The target was ADP-ribosyl-(dinitrogen reductase) hydrolase from Pseudomonadota.

Target sequence: MRMFLSPATRQKLARTDHNVTEQEIIQCFANRDRVFLTDTRPEHQTPVPTQWFVSETDYGRKLKVVFICDPASKIVDIKSAYPAAPEVERIYTKYASLLT

Starting nanobody, numbered sequentially along the chain: EVQLVESGGRLVRTGGSLRLSCAASGYNDSIAVDGWFRQAPGKEREVVAAINNKGGSTWYADSVKGRFTISRDNAKNTVYLQMNSLKPEDTAVYYCARSFLDSPDDLDEDDYDYWGQGTQVTVSS

A model of the two together, with the target as the first chain:
């Protein structure tokens, strides 16, 4: 996986209410056990759909991760990551099928 | 699950005022940030205002400061956007959104967890 964090994303992830490292995001992708969900925001027309998931780090920290993956380059552009609220985790678990 | 429904968008003259409402259902009592976004045709979606539902701290985009006021009625689980001194450039679809983060400052659309379907505001000259 080729992962990209823009300078703006790096600054956002350093905020106290995010406090997420690049390594934690890598762990979340590696530990993922359900499909990605596609962003359903109305009128959000991007050339490549925004996707998100909830996973945990190697030490059990649950994070929501928001990204775009260019299918041509396969670069994963991280748009945000932050602690997953229980309600967000419940919604993700409800709608995202297990990887089997 | 949380559902957000906007209302109040309509046609209004330049210089006019309009109040948008966003009612939330399905969940209450979490610390959250409520935000209003807008998207004009051919433009990127932008945040215009946000409010923390516990302490009431607010954030406004420079383009709307002094003209728009965000507020919240916790008893009705409803957030409002009062728009005064409207200009043609305020024409857009307005969306409400909710994030379970705790600060309204510098959050963008990728930090919000729930979204409404939008309400059209048109400002005529």
């Amino acid at each position: 996986m080729r992962m990209f964090l823009s300078p703006a994303t790096r600054q956002k992830l350093a905020r106290t209410d995010h406090n997420v490292t690049e390594q934690e995001i890598i762990q979340c992708f590696a530990n993922r056990d359900r499909v990605f969900l596609t962003d359903t925001r109305p009128e959000h027309q991007t050339p490549v759909p925004t996707q998100w998931f909830v996973s945990e780090t190697d030490y059990g920290r649950k994070l929501k991760v928001v990204f775009i993956c260019d299918p041509a380059s396969k670069i994963v552009d991280i748009k945000s990551a932050y602690p997953a609220a229980p309600e967000v985790e419940r919604i993700y678990t409800k709608y995202a099928s297990l990887l089997t | 699950e949380v559902q957000l429904v906007e209302s109040g968008g309509r046609l209004v003259r330049t210089g006019g005022s309009l109040r948008l409402s966003c009612a939330a259902s399905g969940y209450n009592d979490s610390i959250a940030v409520d935000g209003w976004f807008r998207q004009a045709p051919g433009k990127e979606r932008e945040v215009v205002a946000a409010i923390n539902n516990k302490g009431g701290s607010t954030w406004y985009a420079d383009s709307v400061k002094g003209r728009f006021t965000i507020s919240r009625d916790n008893a009705k689980n409803t957030v409002y956007l009062q728009m005064n001194s409207l200009k043609p450039e305020d024409t857009a679809v307005y969306y409400c959104a909710r994030s379970f983060l705790d600060s309204p400052d510098d959050l963008d659309e990728d930090d919000y967890d729930y979204w409404g379907q939008g309400t059209q505001v048109t400002v005529s000259s």

All structures and outcomes below were computed predictions, and none was measured.

Trial 1 made the edit Asp113Tyr in the binder's CDR3, where the aspartate formed a salt bridge with target Lys64, hydrogen-bonded to Tyr82 and packed against Val88. The predicted effect was negative, so the starting design remained the incumbent. The variant could not be placed reliably, perhaps because a bulky neutral ring could not replace the charge pair.

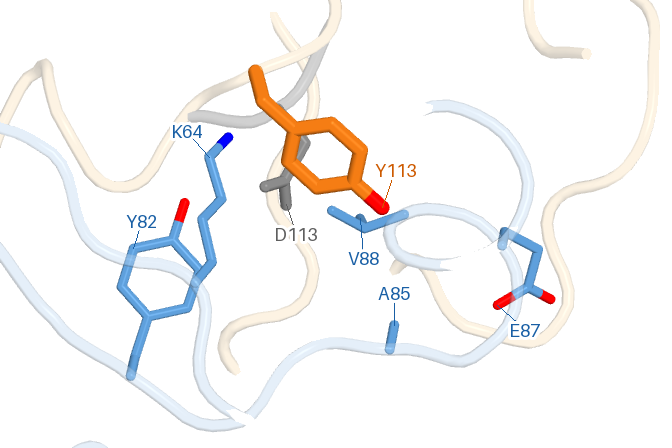
Asp113Tyr overlaid on the earlier pose, with the old side chain gray, the new one orange and target residues, including Lys64, Tyr82 and Val88, blue. These views use one predicted model apiece and draw its polar contacts as dashes; a bond that most other predictions lack is treated as absent in the text.

Trial 2 was Tyr27Arg/Asp111Gln. Tyr27 in CDR1 had no stable contact, while Asp111 in CDR3 paired with target Lys12 and hydrogen-bonded to His18, Ser80 and Tyr82. The edits were predicted to weaken binding and were dropped. No dependable pose emerged; losing the charge opposite target Lys12 was a plausible cause.

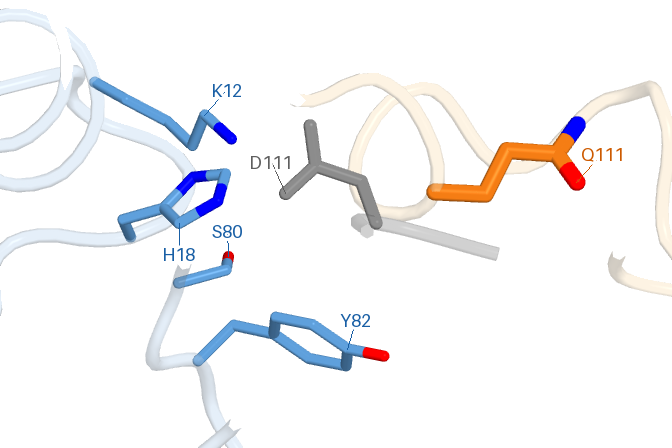
Asp111Gln beside target Lys12, His18, Ser80 and Tyr82.

Trial 3, Phe100Tyr/Asp113Glu, changed the CDR3 ring lying against target Ala85, Glu87 and Val88 and lengthened the acid facing Lys64. The modelled interface deteriorated, and the incumbent stood. The binder's placement was too uncertain for contacts to explain why.

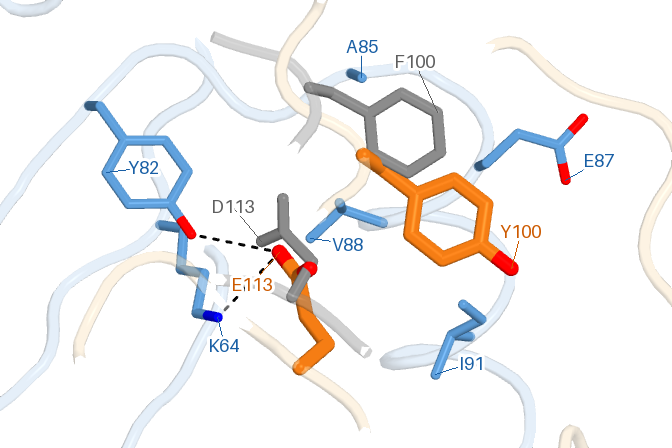
Phe100Tyr/Asp113Glu near target Lys64, Tyr82, Ala85, Glu87 and Val88.

Trial 4, Asn28Thr/Phe100Tyr, combined the same ring edit with one in CDR1, where Asn28 had no lasting contact. The pair was predicted to strengthen binding and became the incumbent. Thr28 hydrogen-bonded to target Glu87, and Tyr100 lay against target Ala85 and Glu87. The added bond may have helped, but neither edit was tested alone.

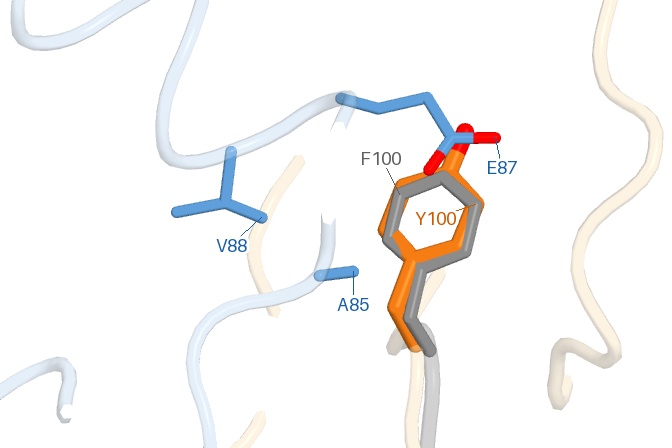
Phe100Tyr beside target Ala85, Glu87 and Val88.

Trial 5, Asp110Tyr, replaced a CDR3 acid that paired with target Arg41 and touched Lys79. The modelled interface improved, and the edit was carried forward. Tyr110 gave up the salt bridge but packed against target Thr50, Val66 and Lys79, while the binder's framework Arg45 moved its hydrogen bond from target Pro42 to His44. A broad ring probably covered the patch's methyl groups and lysine carbons better than a short acid.

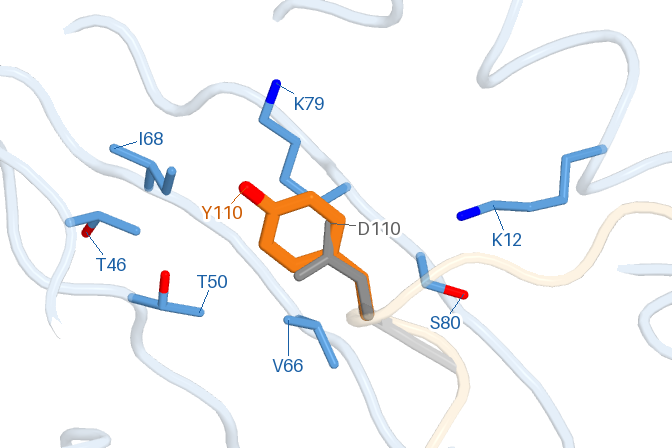
Asp110Tyr among target Thr50, Val66, Ile68 and Lys79.

Trial 6 was Asp102His/Tyr110Met. Asp102 in CDR3 sat near the like charge of target Asp17, and Tyr110 covered the patch just described. This variant was expected to reduce affinity and was set aside. His102 only grazed target Asp17, and Met110 retained target Thr50 and Lys79 but not Val66. Lost ring packing may have outweighed any relief of repulsion.

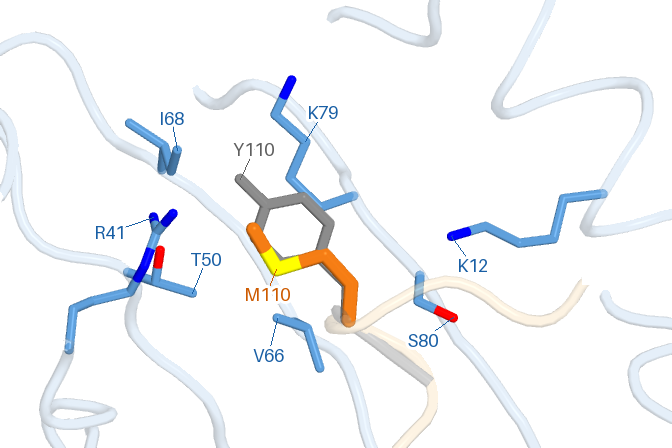
Tyr110Met among target Thr50, Val66, Ile68 and Lys79.

Trial 7, Tyr100Met/Leu101Tyr, altered CDR3 neighbours: the tyrosine lay on target Ala85, Glu87 and Val88, and the leucine on Asp17, His18 and Tyr82. The predicted effect was strongly negative, and neither edit was kept. Met100 hardly reached the target, although Tyr101 bonded to the backbone of target Asp17 and packed against Asp17, Tyr82 and Pro83. Binder Asp105 also lost its backbone bond to target Arg15. Removing one ring and adding another may have unseated the loop.

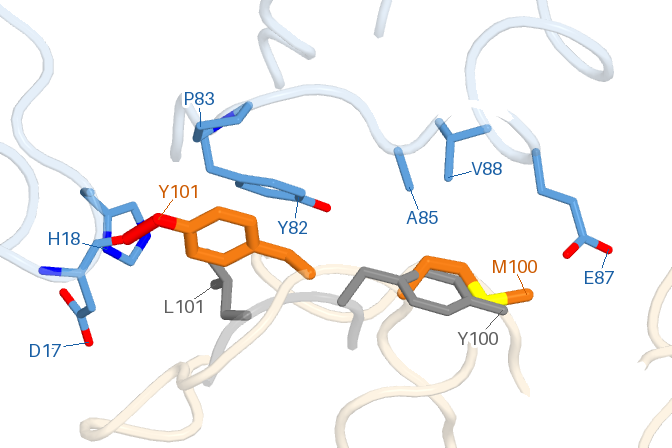
Tyr100Met/Leu101Tyr near target Asp17, His18, Tyr82, Ala85 and Val88.

Trial 8, Thr28His/Tyr100Arg, replaced two residues touching target Glu87, one through a hydrogen bond and one through packing. Binding was predicted to weaken, so the incumbent stayed. His28 made no stable contact, and Arg100 packed only against target Ala85. With no salt bridge to target Glu87, the new charge apparently failed to repay the lost contacts.

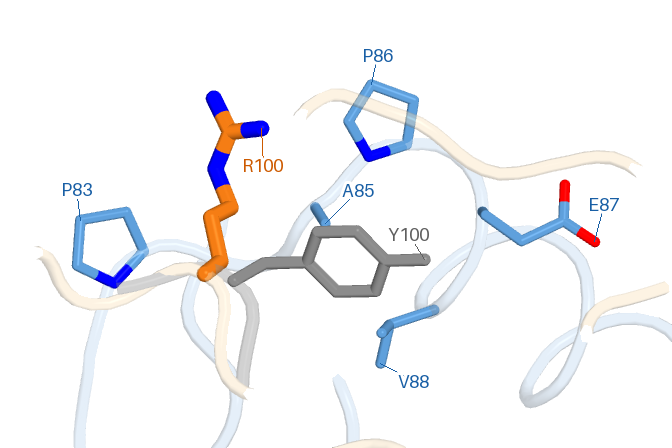
Tyr100Arg beside target Ala85, Glu87 and Val88.

Trial 9 was Asp111Glu/Tyr114Lys. Asp111 engaged target Lys12, His18 and Ser80, whereas Tyr114 in CDR3 only brushed target Arg41, Glu87, Val88 and Ile91. The predicted effect was neutral, and the pair was not adopted. Glu111 kept the salt bridge and hydrogen bonds and also contacted target Tyr82; Lys114 found no steady partner. The site seemed to accommodate a longer acid.

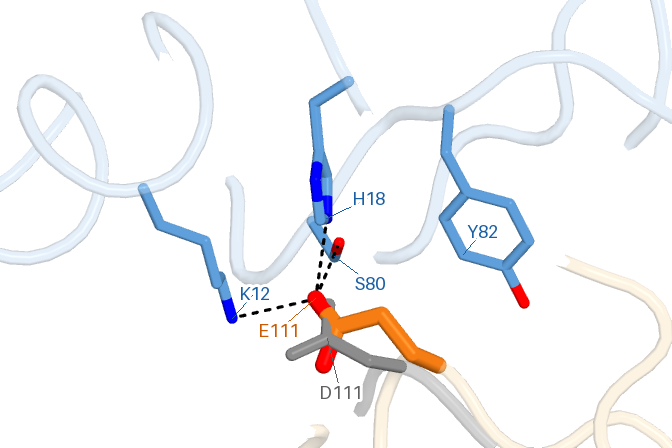
Asp111Glu beside target Lys12, His18, Ser80 and Tyr82.

Trial 10, Asp102Ala/Tyr110Asp, removed the acid near target Asp17 and exchanged the ring on target Thr50, Val66 and Lys79 for the original aspartate. The modelled interface deteriorated sharply, and both edits were discarded. No reliable pose was available, though trial 5 suggested the missing ring as a cause.

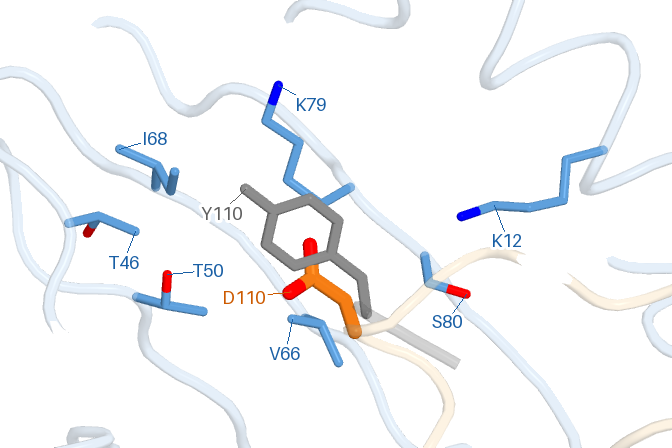
Tyr110Asp overlaid on the earlier pose, with target Thr50, Val66 and Lys79.

Trial 11, Asp111Ser, changed only the acid engaging target Lys12, His18 and Ser80. It was expected to reduce affinity greatly and was rejected. Serine still hydrogen-bonded to target His18 and Ser80 and contacted Tyr82, but lost Lys12. Alongside the glutamine and glutamate variants, this suggested that negative charge mattered more here than length.

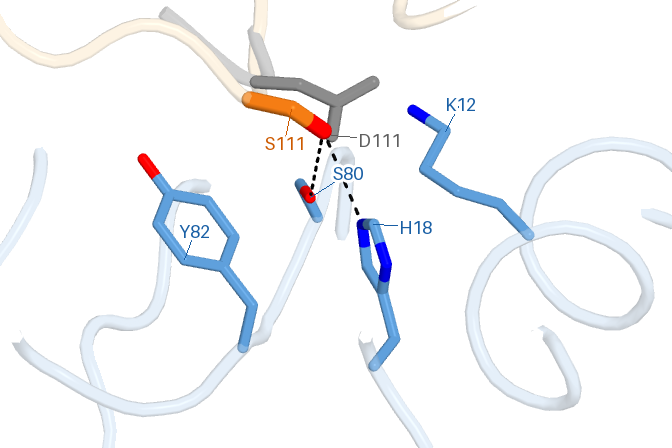
Asp111Ser beside target Lys12, His18, Ser80 and Tyr82.

Trial 12, Tyr112Phe, removed the hydroxyl from a CDR3 residue that skimmed target Lys64 and Tyr82. Predicted binding was essentially unchanged, and the incumbent remained. Phenylalanine made the same marginal contacts, so the hydroxyl probably contributed little.

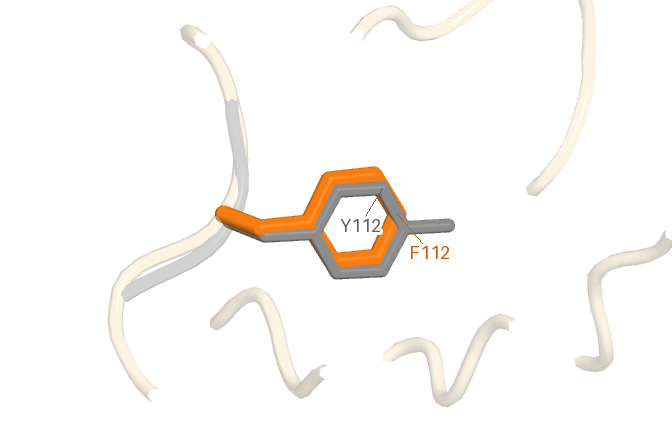
Tyr112Phe, with no target residue close enough to be drawn.

Trial 13 was Leu101Gln/Asp113Tyr. Leu101 lay against target Asp17, His18 and Tyr82, and Asp113 held target Lys64, Tyr82 and Val88. The pair was predicted to weaken binding substantially and was dropped. Gln101 kept only target Tyr82, while Tyr113 packed against target Trp52 and Ile91 and made a backbone bond to Arg41. These contacts apparently could not replace the salt bridge and leucine packing.

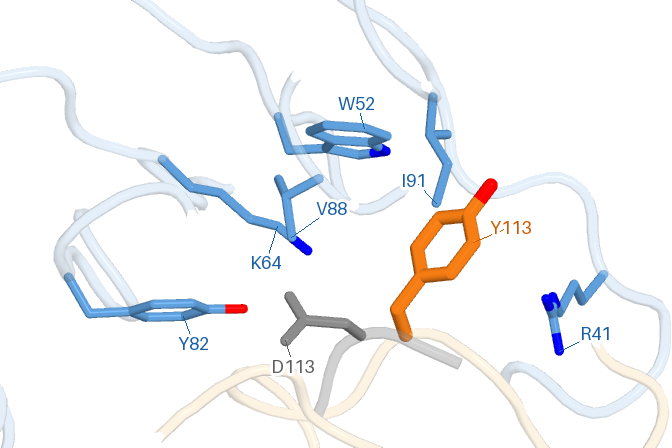
Asp113Tyr among target Arg41, Trp52, Lys64, Tyr82 and Ile91.

Trial 14, Gly55Ser/Tyr100Phe, changed a CDR2 glycine without stable contacts and the ring on target Ala85, Glu87 and Val88. The predicted effect was positive, making this the incumbent. Ser55 stayed out of steady contact, and Phe100 kept all three partners. Nearby, binder Ser103 gained hydrogen bonds to target Arg15 and Asp17, and binder Asp102 no longer crowded that aspartate. The loop may have settled more favorably, though neither edit could be credited alone.

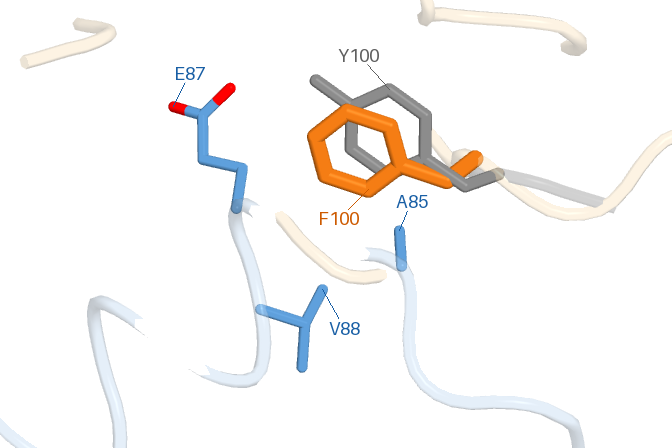
Tyr100Phe beside target Ala85, Glu87 and Val88.

Trial 15 was Asp102Arg/Ser103Asp in CDR3. Asp102 now only grazed target Asp17, while Ser103 bonded to target Arg15 and Asp17. Expected affinity held about level, and the incumbent was retained. Both new residues made backbone hydrogen bonds to target Asp17, possibly offsetting the serine's lost bonds.

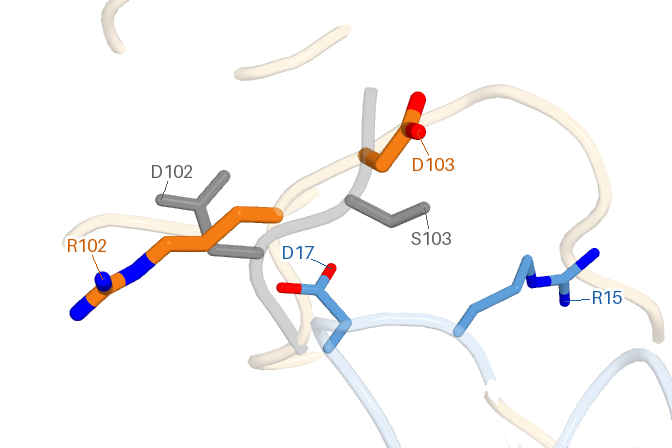
Asp102Arg/Ser103Asp beside target Arg15 and Asp17.

Trial 16, Ser103His, replaced that hydrogen-bonding serine on its own. The modelled interface deteriorated, so serine stayed. Histidine packed against target Asp17 but bonded to neither it nor Arg15. Unlike the preceding variant, it left this position without a hydrogen bond to the target, which likely explained the cost.

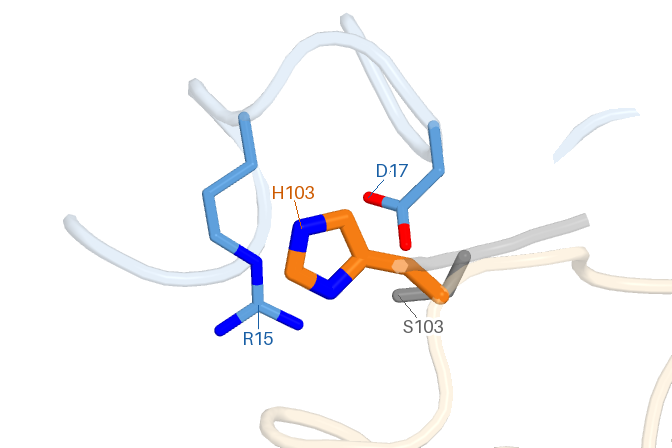
Ser103His beside target Arg15 and Asp17.

Trial 17, Asp102Asn, neutralized the acid at the edge of target Asp17. The predicted effect was negligible, and the edit was not kept. Asparagine remained peripheral, though binder Asp106 gained a backbone bond to target Arg15. There was probably little repulsion left to relieve.

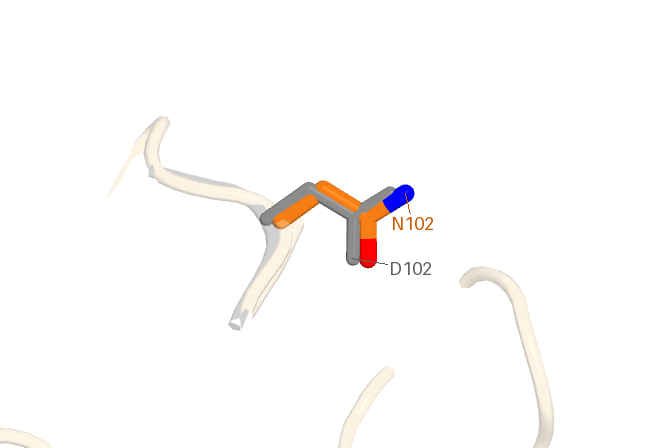
Asp102Asn, with no target residue near enough to be drawn.

Trial 18, Tyr110Asp, changed only the ring covering target Thr50, Val66 and Lys79. It was predicted to weaken binding greatly, and tyrosine was retained. Aspartate regained the salt bridge with target Arg41 and touched Val66 and Lys79, but not Thr50. As in trial 5, broad packing appeared to be worth more here than a charge pair.

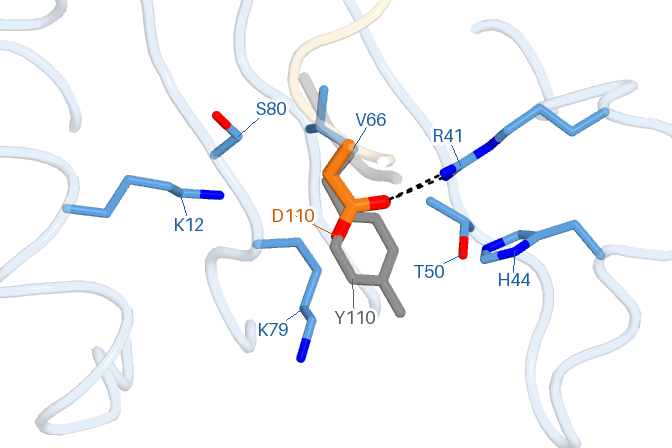
Tyr110Asp among target Arg41, Thr50, Val66 and Lys79.

The best design overall came from trial 14. It carried Asn28Thr/Gly55Ser/Asp110Tyr, with position 100 back at phenylalanine. Its interface was modelled with confidence, and its predicted binding was far better than that of the start.

Final sequence: EVQLVESGGRLVRTGGSLRLSCAASGYTDSIAVDGWFRQAPGKEREVVAAINNKSGSTWYADSVKGRFTISRDNAKNTVYLQMNSLKPEDTAVYYCARSFLDSPDDLDEYDYDYWGQGTQVTVSS

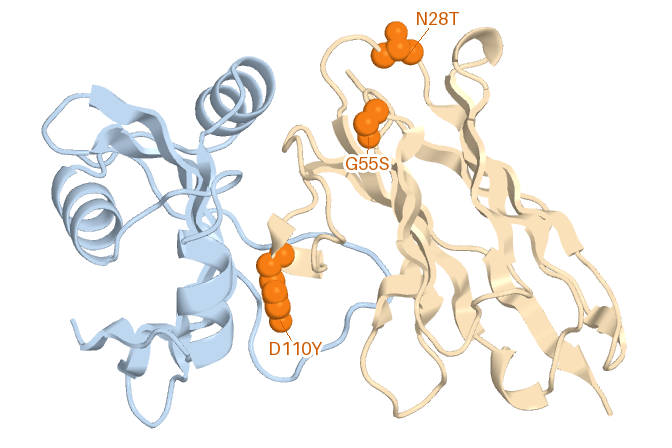
The final complex, with the target pale blue, the binder pale orange and the side chains that differ from the start as orange spheres.

The predictions favored an interface carried by CDR3, mixing rings with well-placed acids. They preferred tyrosine at binder position 110, over target Thr50, Val66 and Lys79, and phenylalanine or tyrosine at 100, against target Ala85, Glu87 and Val88. They also favored an acid at 111 for target Lys12, aspartate at 113 for target Lys64 and Tyr82, and a small hydrogen-bonding residue at 103 beside target Arg15 and Asp17. Leucine at 101 appeared to suit target His18 and Tyr82, though it was only changed in pairs. Binder Asp108 paired with target Lys12, and binder Glu109 and Trp115 engaged target Arg41, but these were never varied. Positions 102 and 112 tolerated conservative edits. The predictions argued against neutralizing 111, replacing Asp113, or placing aspartate at 110 or histidine at 103 and, from paired edits only, against giving up the ring at 100.